The target is glutathione S-transferase Mu 4, from Boreoeutheria.

Target sequence: MAMTLGYWDIRGLAHAIRLLLEYTDSSYEEKRYTMGDAPDYDRSQWLSEKFTLGLDFPNLPYLIDGARKITQSNAILRYIARKHDLCGETEEEKIRVDILENQLMDTRMELARICYNPDFGLKKISAYMKSSRFLPTPMFC

Starting minibinder sequence: GVYPVDDNAFLKLEGGDWVLYKYDEDTGEPYIVFVANDDSVTFYNPDEFDDEVLEIIFDAFMLIMELMQ

In silico complex, binder last:
């Protein structure tokens, strides 16, 4: 049965997920939601379904794969990667993946600290994120 | 235009600035989390940020980087 990926009708957080689904030749459908214009920014298309999809932690994006219902873009990426054996098979490969995941978590904690000392602009933030390997596809495991 | 992040937050490009909005859980009204441009980012009430808001901020910066390409 085909999986269902739900998200807004933009690339956004679903971009890496869509690329990974295509890379793995996965069978999936999309539910794309639209947000209304100013001043209301109406979310009613999503909100009408939010609590009826059976998601434990309702949010966008979500992935439904039969009985498995996953939210949070990083969790979705890891789920797809594990399903297709993209997360290493040897103990050495698993150790490498664990190290990389911890480096990503450390980087997220550093961004949290920036929120309390905001002497950064988008130019510096972009440089920081590139140097810290925020890119999700090769490192989401 | 308006660029949603997750189900409870969105970005808007206003006068050369990227503004991150999040919906207030009690009123349902959007409020500003940050305003950002090339040279600065201003966070509004950062002492009130919890882990959820910090994750939204991270995801918003990723989206801005994508949209600016």
């Amino acid at each position: 049965m085909a999986m269902t990926l739900g998200y807004w009708d933009i690339r956004g957080l679903a971009h890496a997920i869509r690329l990974l689904l295509e890379y793995t030749d996965s069978s999936y459908e999309e539910k794309r939601y639209t947000m209304g214009d100013a001043p209301d920014y109406d979310r009613s298309q999503w909100l009408s379904e939010k609590f009826t999809l059976g998601l434990d932690f309702p949010n966008l994006p979500y992935l439904i794969d039969g009985a498995r219902k996953i939210t949070q873009s990083n969790a979705i990426l890891r789920y797809i990667a594990r399903k297709h054996d993209l997360c290493g098979e040897t103990e050495e490969e698993k150790i490498r993946v664990d190290i990389l995941e911890n480096q990503l978590m450390d980087t997220r904690m550093e961004l949290a600290r920036i929120c309390y000392n905001p002497d950064f602009g988008l130019k510096k933030i972009s440089a920081y994120m590139k140097s810290s390997r925020f890119l999700p596809t090769p490192m989401f495991c | 235009g308006v660029y949603p992040v997750d189900d409870n937050a969105f970005l808007k490009l206003e006068g050369g600035d990227w503004v991150l909005y999040k919906y207030d859980e009690d009123t349902g009204e959007p409020y500003i989390v940050f305003v950002a441009n090339d040279d600065s980012v201003t966070f509004y009430n950062p002492d009130e940020f919890d882990d959820e808001v910090l994750e939204i901020i991270f995801d918003a910066f990723m989206l801005i980087m994508e949209l600016m390409q």

All structures and binding effects here are model predictions, and experiments might show something different.

The first step was M62S, and my read was probably no real difference in predicted affinity. In the binder's helix, M62 had packed against target M129, which the short, polar serine hardly reached. Binder L63 picked up a contact with target G12, perhaps offsetting the loss. The starting design remained the incumbent.

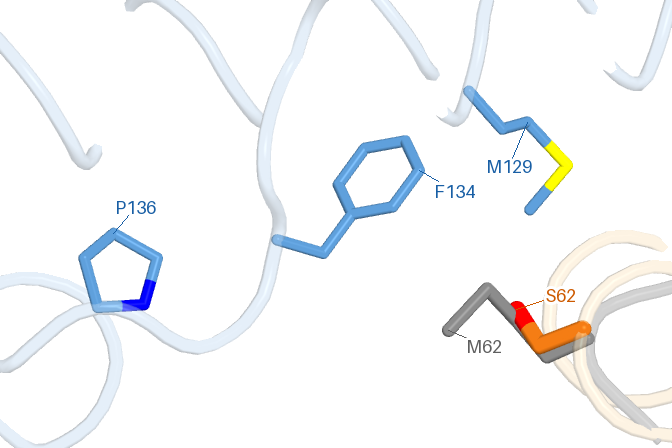
M62S near target M129, F134 and P136, with the old side chain gray, the new one orange and target residues blue. These views use one predicted model apiece and draw its polar contacts as dashes; the text follows the consensus of the predictions, so the two can differ.

Versus the incumbent, Y23F/L54Y was predicted to be the stronger binder. On the binder's third strand, Y23 had hydrogen-bonded to the backbone of target Y41 and leaned on target R43. Phenylalanine gave up that bond but lay against target M35, Y41 and R43, while binder P30 also met Y41. In the helix, position 54 moved from target A112 to C115, and binder E55 lost its packing against target R108. Broader nonpolar contact may have outweighed the hydrogen bond, though neither substitution could be credited alone. Both were carried forward.

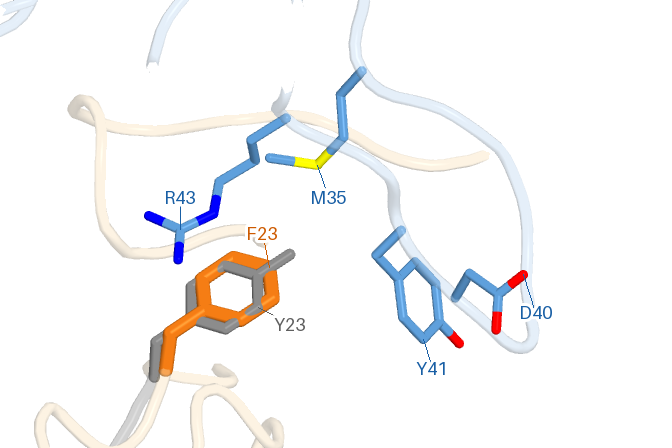
Y23F with target M35, D40, Y41 and R43.

A36G merited a look because it impaired predicted binding. The methyl group of A36, on the binder's fourth strand, had rested on target L122. Glycine scarcely touched that leucine, and binder D38 lost its backbone hydrogen bond to it. New contacts with target L111, Y116 and M129 did not make up the difference. Glycine removes packing and loosens a strand, so either effect could have unsettled this backbone pairing. Alanine stayed.

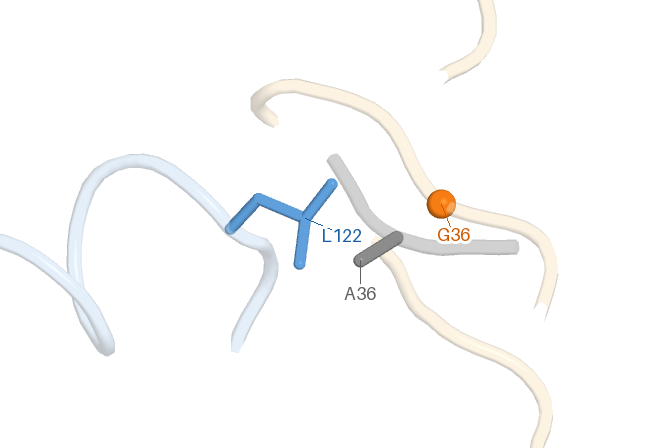
A36G beside target L122.

For D6N, the computed verdict was an improved binder. On the binder's first strand, D6 had made a backbone hydrogen bond to target W8 and had both bonded to and packed against target N59. Asparagine kept only the W8 bond, and binder N8 lost its hydrogen bond to target R43. These contacts did not explain the gain, although a neutral amide may be cheaper to shield from water than a carboxylate. D6N joined the incumbent.

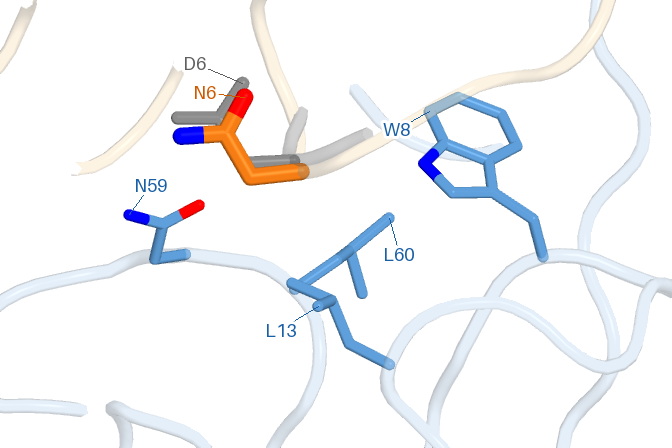
D6N among target W8, L13, N59 and L60.

My read on F43L was that predicted affinity probably stayed about the same. On the binder's fifth strand, phenylalanine had contacted target C115, and leucine reached both C115 and Y116. Nearby, binder P46 gained contacts with Y116 and binder F61 with C115, while binder Y54 left C115. The patch seemed to accept either hydrophobic side chain, and the incumbent was kept.

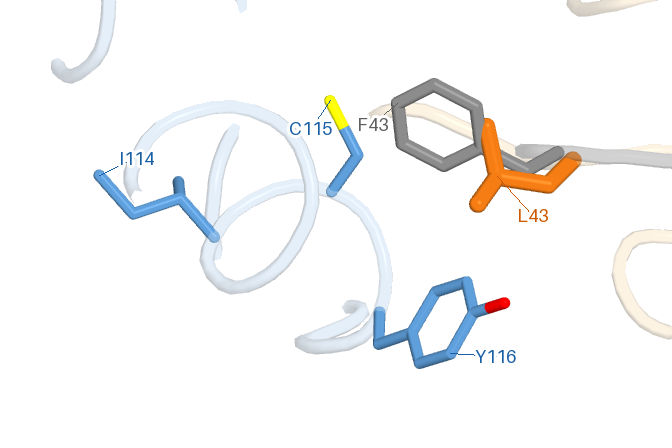
F43L next to target I114, C115 and Y116.

Set against the incumbent, V5I/F49R/E55M was likely the stronger binder in the model. Isoleucine preserved the first strand's backbone hydrogen bond to target Y7, and its extra carbon reached target L13. Loop position 49 switched from target C115 to Y116, whose ring can lie against an arginine side chain. In the helix, methionine gave up the salt bridge from E55 to target R108, and neighboring Y54 moved from target C115 to M109. That salt bridge was evidently dispensable in this combination, but the source of the gain was unresolved. All three substitutions were kept.

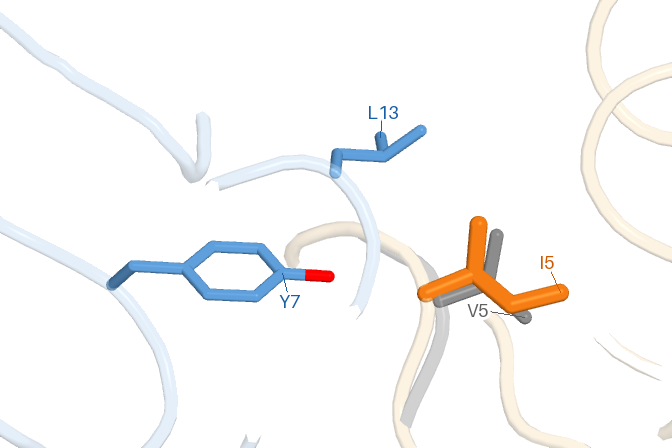
V5I with target Y7 and L13.

F43L/P46D was of interest because it left predicted binding essentially unmoved. Leucine covered target C115 and Y116 just as phenylalanine now did, echoing the earlier F43L step. Binder loop position 46 had no stable target contact as either proline or aspartate, so the added charge apparently had little to act on. Neither substitution was adopted.

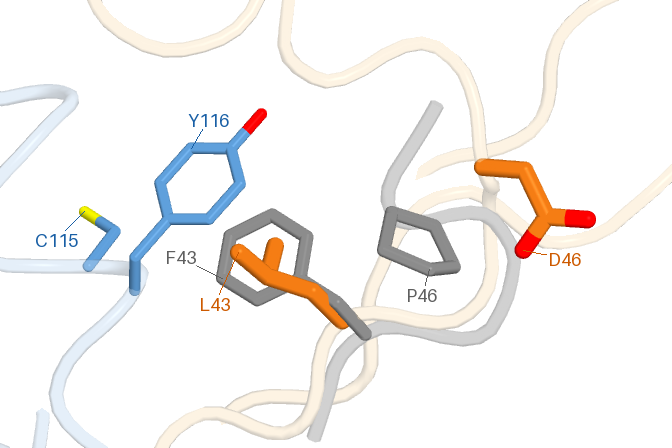
F43L/P46D near target C115 and Y116.

The entry for D39P/F58I read as a severely impaired binder by prediction. In the binder's helix, F58 had spanned target R108, L111 and F134, whereas the smaller isoleucine met only R108 and A112. Loop residue D39 had merely grazed target residues 119 to 122, but in the variant, binder N37 and D38 lost their backbone hydrogen bonds to target L122 and K123. Proline restricts the backbone and may have distorted that loop, while isoleucine may have underfilled the aromatic site. Either could have caused the drop, and both were discarded.

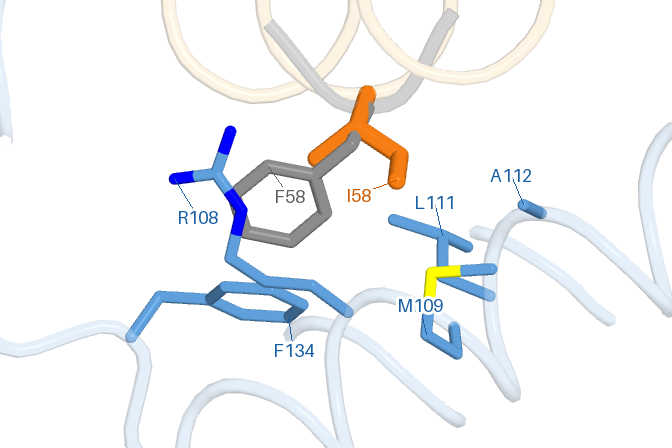
F58I among target R108, M109, L111, A112 and F134.

I read F10T/F23W/P30I as probably a large loss in predicted affinity. Binder F10, F23 and P30, on three adjacent strands in the sequence, had all packed around target Y41, with both phenylalanines also touching target M35. The variant yielded no reliable bound arrangement, so there were no new contacts to interpret. Shrinking one ring, enlarging another and replacing the proline may have dismantled the surface that cradled Y41. The incumbent stood.

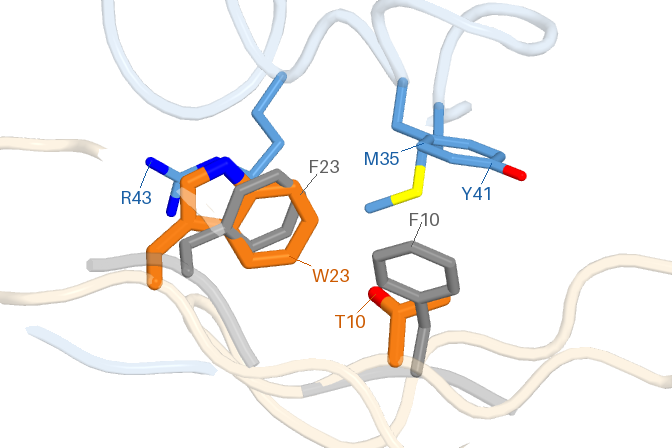
F23W and F10T with target M35, Y41 and R43.

Compared with the incumbent, D59N was predicted to be an equally good binder. This binder helix position lay against target L13 as either aspartate or asparagine. The two are nearly the same shape, which suggested that charge mattered little to this contact. Removing a negative charge had helped at binder position 6, but the benefit did not carry over here, and D59 stayed.

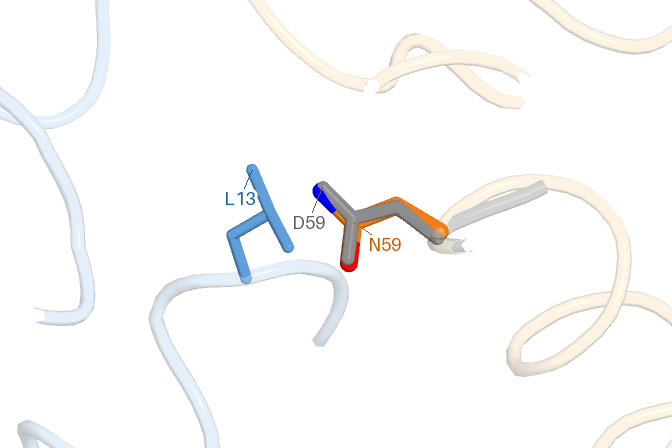
D59N against target L13.

D39I/E48I deserved a look because it made little difference to modelled binding. Like aspartate, isoleucine at binder position 39 only brushed target D119, F120, G121 and L122. At loop position 48, isoleucine added a contact with target Y116 that glutamate had lacked, with no evident net reward. Position 39 thus seemed not to require an acid, so lost charge was an unlikely reason for the D39P/F58I result. The incumbent was unchanged.

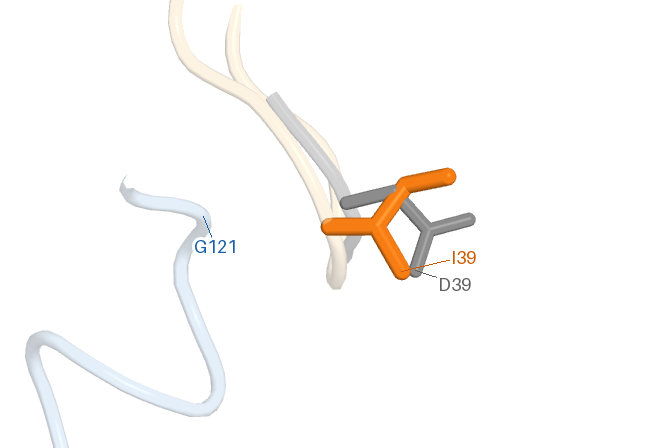
D39I beside target G121.

For F23L/I64L, the predicted verdict was an impaired binder. Leucine at binder position 23 kept target R43 but lost M35 and Y41, which the flat phenyl ring had covered. In the helix, L64 drew back from target L122, although binder M68 moved onto it. Both substitutions preserved hydrophobic character while giving up packing, suggesting that shape mattered, though their shares of the loss were unknown. Neither was retained.

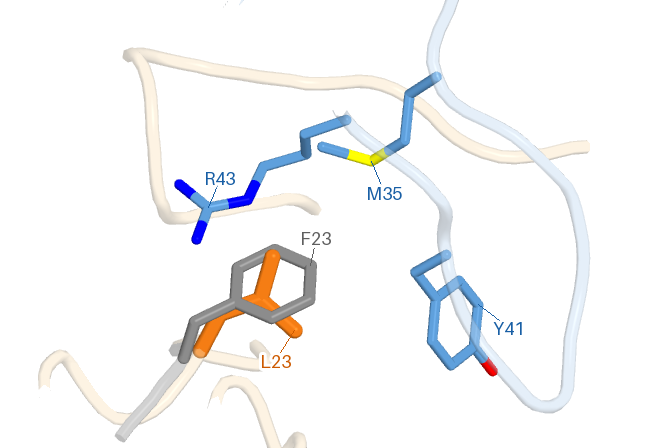
F23L with target M35, Y41 and R43.

My read on I5F/F10M/F61W was probably a steep fall in computed affinity. Binder F5 kept the backbone hydrogen bond to target Y7 but lost target L13. M10 still met target M35 and Y41, and W61, in the binder's helix, met the same target C115, L122 and I125 as before. Elsewhere, binder V2 left target M35, and binder D7 shifted its packing from target W46 and L60 to K50. The contacts only partly explained so large a drop; crowding by the bigger rings was one possibility. The variant was set aside.

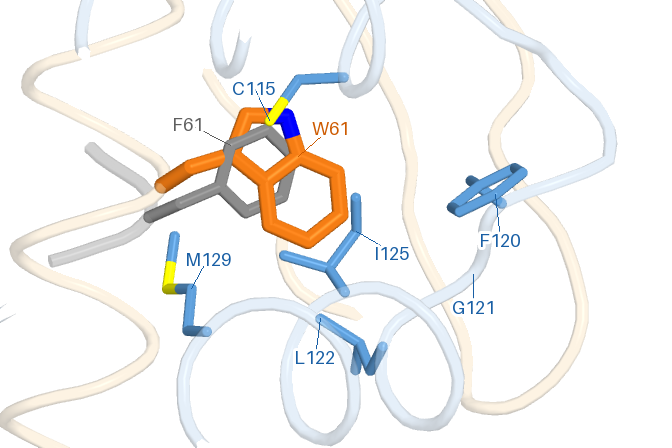
F61W among target C115, F120, G121, L122, I125 and M129.

Versus the incumbent, G28D probably bound about as well in the model. Glycine on the binder's fourth strand had made no lasting target contact, while aspartate formed a salt bridge with target R43. Binder D7 also paired with R43, but lost its packing on target W46 and L60. Exposed charge pairs compete with water and often yield little, and the rearrangement may have cancelled any benefit. Glycine remained.

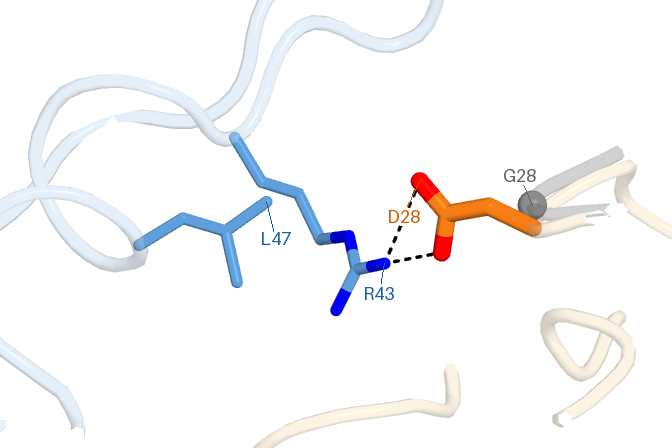
G28D near target R43 and L47.

R49Q was worth examining because it did not appreciably shift predicted binding. Glutamine in this binder loop lay against target Y116, as arginine had. The positive charge therefore appeared unnecessary, and packing by a long side chain seemed sufficient. The incumbent kept R49.

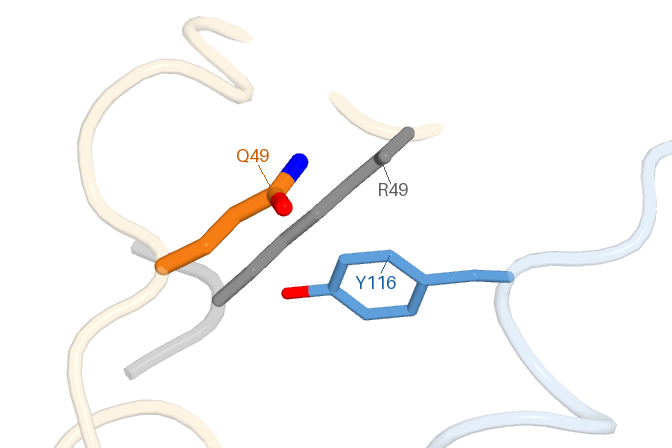
R49Q against target Y116.

The entry for E48R/V53I/M68L came out as an equivalent binder by prediction. Binder loop position 48 made no persistent contact with either charge. In the helix, V53 had only skimmed target Y116 and M68 target L122, and their replacements formed no stable contacts. All three seemed too peripheral to matter much, and none was carried forward.

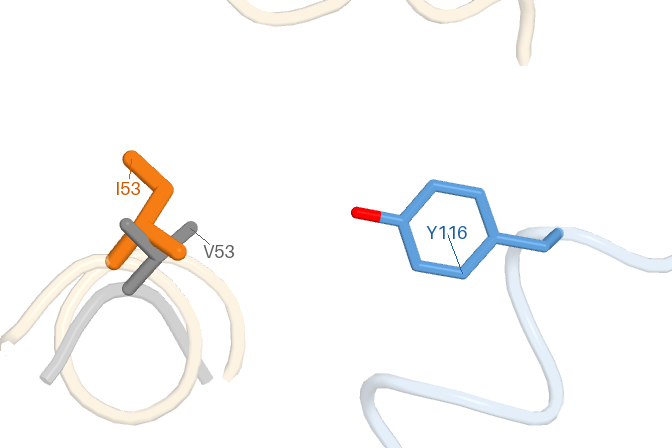
V53I near target Y116.

I read S40W as probably making no real difference to predicted affinity. Serine on the binder's fifth strand had lightly touched target P118, F120 and G121. Tryptophan, for all its size, only grazed F120 and G121, though binder V41 gained packing against F120. A large ring usually helps when it can be buried, and this one apparently found no pocket. Serine stayed.

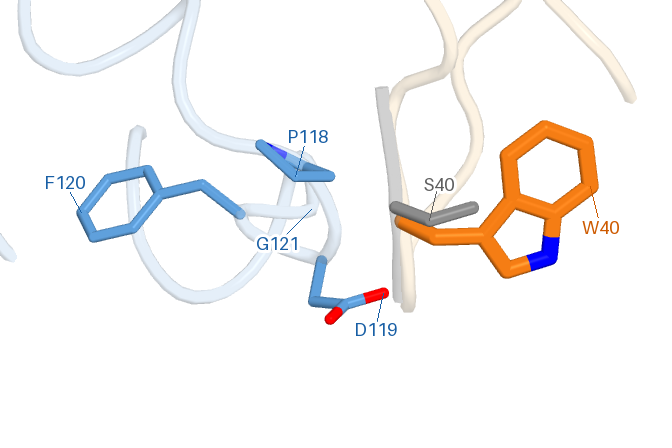
S40W beside target P118, D119, F120 and G121.

Relative to the incumbent, I5W/I57A was predicted to be the weaker binder. Binder W5 retained the backbone hydrogen bond to target Y7 and the contact with target L13, and A57 in the helix still touched target Y116. Around them, binder V2, F43 and Y54 lost target M35, C115 and M109 respectively, while binder M55 and F58 gained contacts. Added bulk on the strand or lost bulk in the helix may have shifted the fit. Both aromatics tried at position 5 had now appeared in losing variants, though never alone. The incumbent held.

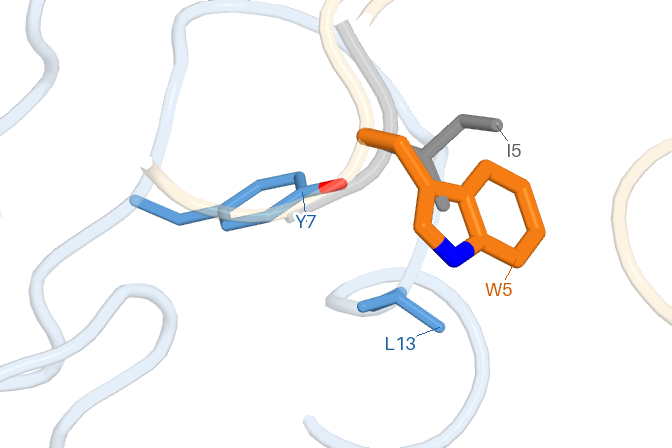
I5W with target Y7 and L13.

F61L was worth a look because it improved predicted binding. In the binder's helix, phenylalanine had packed against target C115, L122 and I125. Leucine kept C115 and I125 and exchanged L122 for L111. Binder D51 also gained target M109, while binder D38 lost packing on target K123. The smaller, branched side chain may have let the helix settle more closely, consistent with the poor showing of the variant containing W61. F61L entered the incumbent.

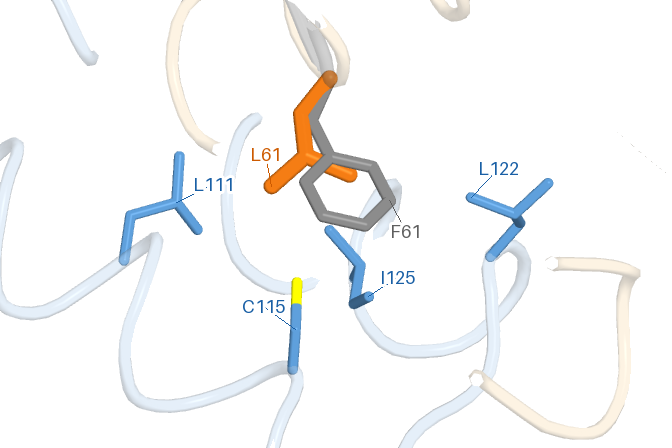
F61L among target L111, C115, L122 and I125.

The best design overall carried V5I/D6N/Y23F/F49R/L54Y/E55M/F61L. It was predicted to bind far better than the starting design, with a confidently modelled interface.

Final sequence: GVYPINDNAFLKLEGGDWVLYKFDEDTGEPYIVFVANDDSVTFYNPDERDDEVYMIIFDALMLIMELMQ

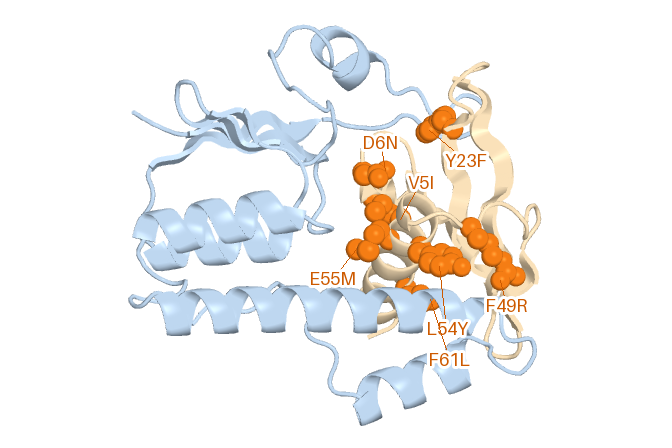
The final complex, with the target pale blue, the binder pale orange and the side chains that differ from the start as orange spheres.

The predictions favored a binder that joined backbone hydrogen bonding to well-fitted hydrophobic packing. Along target Y7 and W8, they favored isoleucine at binder position 5, reaching target L13, and neutral asparagine at 6. Binder D7, never substituted, supplied a salt bridge to target K50. Around target M35 and Y41, the preferred surface had phenylalanines at binder positions 10 and 23 and proline at 30. At target L122 and K123, it had alanine at binder position 36 and intact backbone pairing through 37 and 38.

Against the target helices, the predictions favored tyrosine at binder position 54, methionine at 55, isoleucine at 57 and 64, phenylalanine at 58 and leucine at 61, although only the last of these was tested alone. Binder position 43 accepted phenylalanine or leucine, and 49 arginine or glutamine. Glycine at 36 was the clearest thing to avoid. Aromatics at 5, tryptophan at 61, proline at 39, smaller side chains at 57 or 58, and changes to the cluster around target Y41 were also suspect, on the evidence of combined substitutions. Extra charge or bulk at the rim of the interface brought no predicted gain.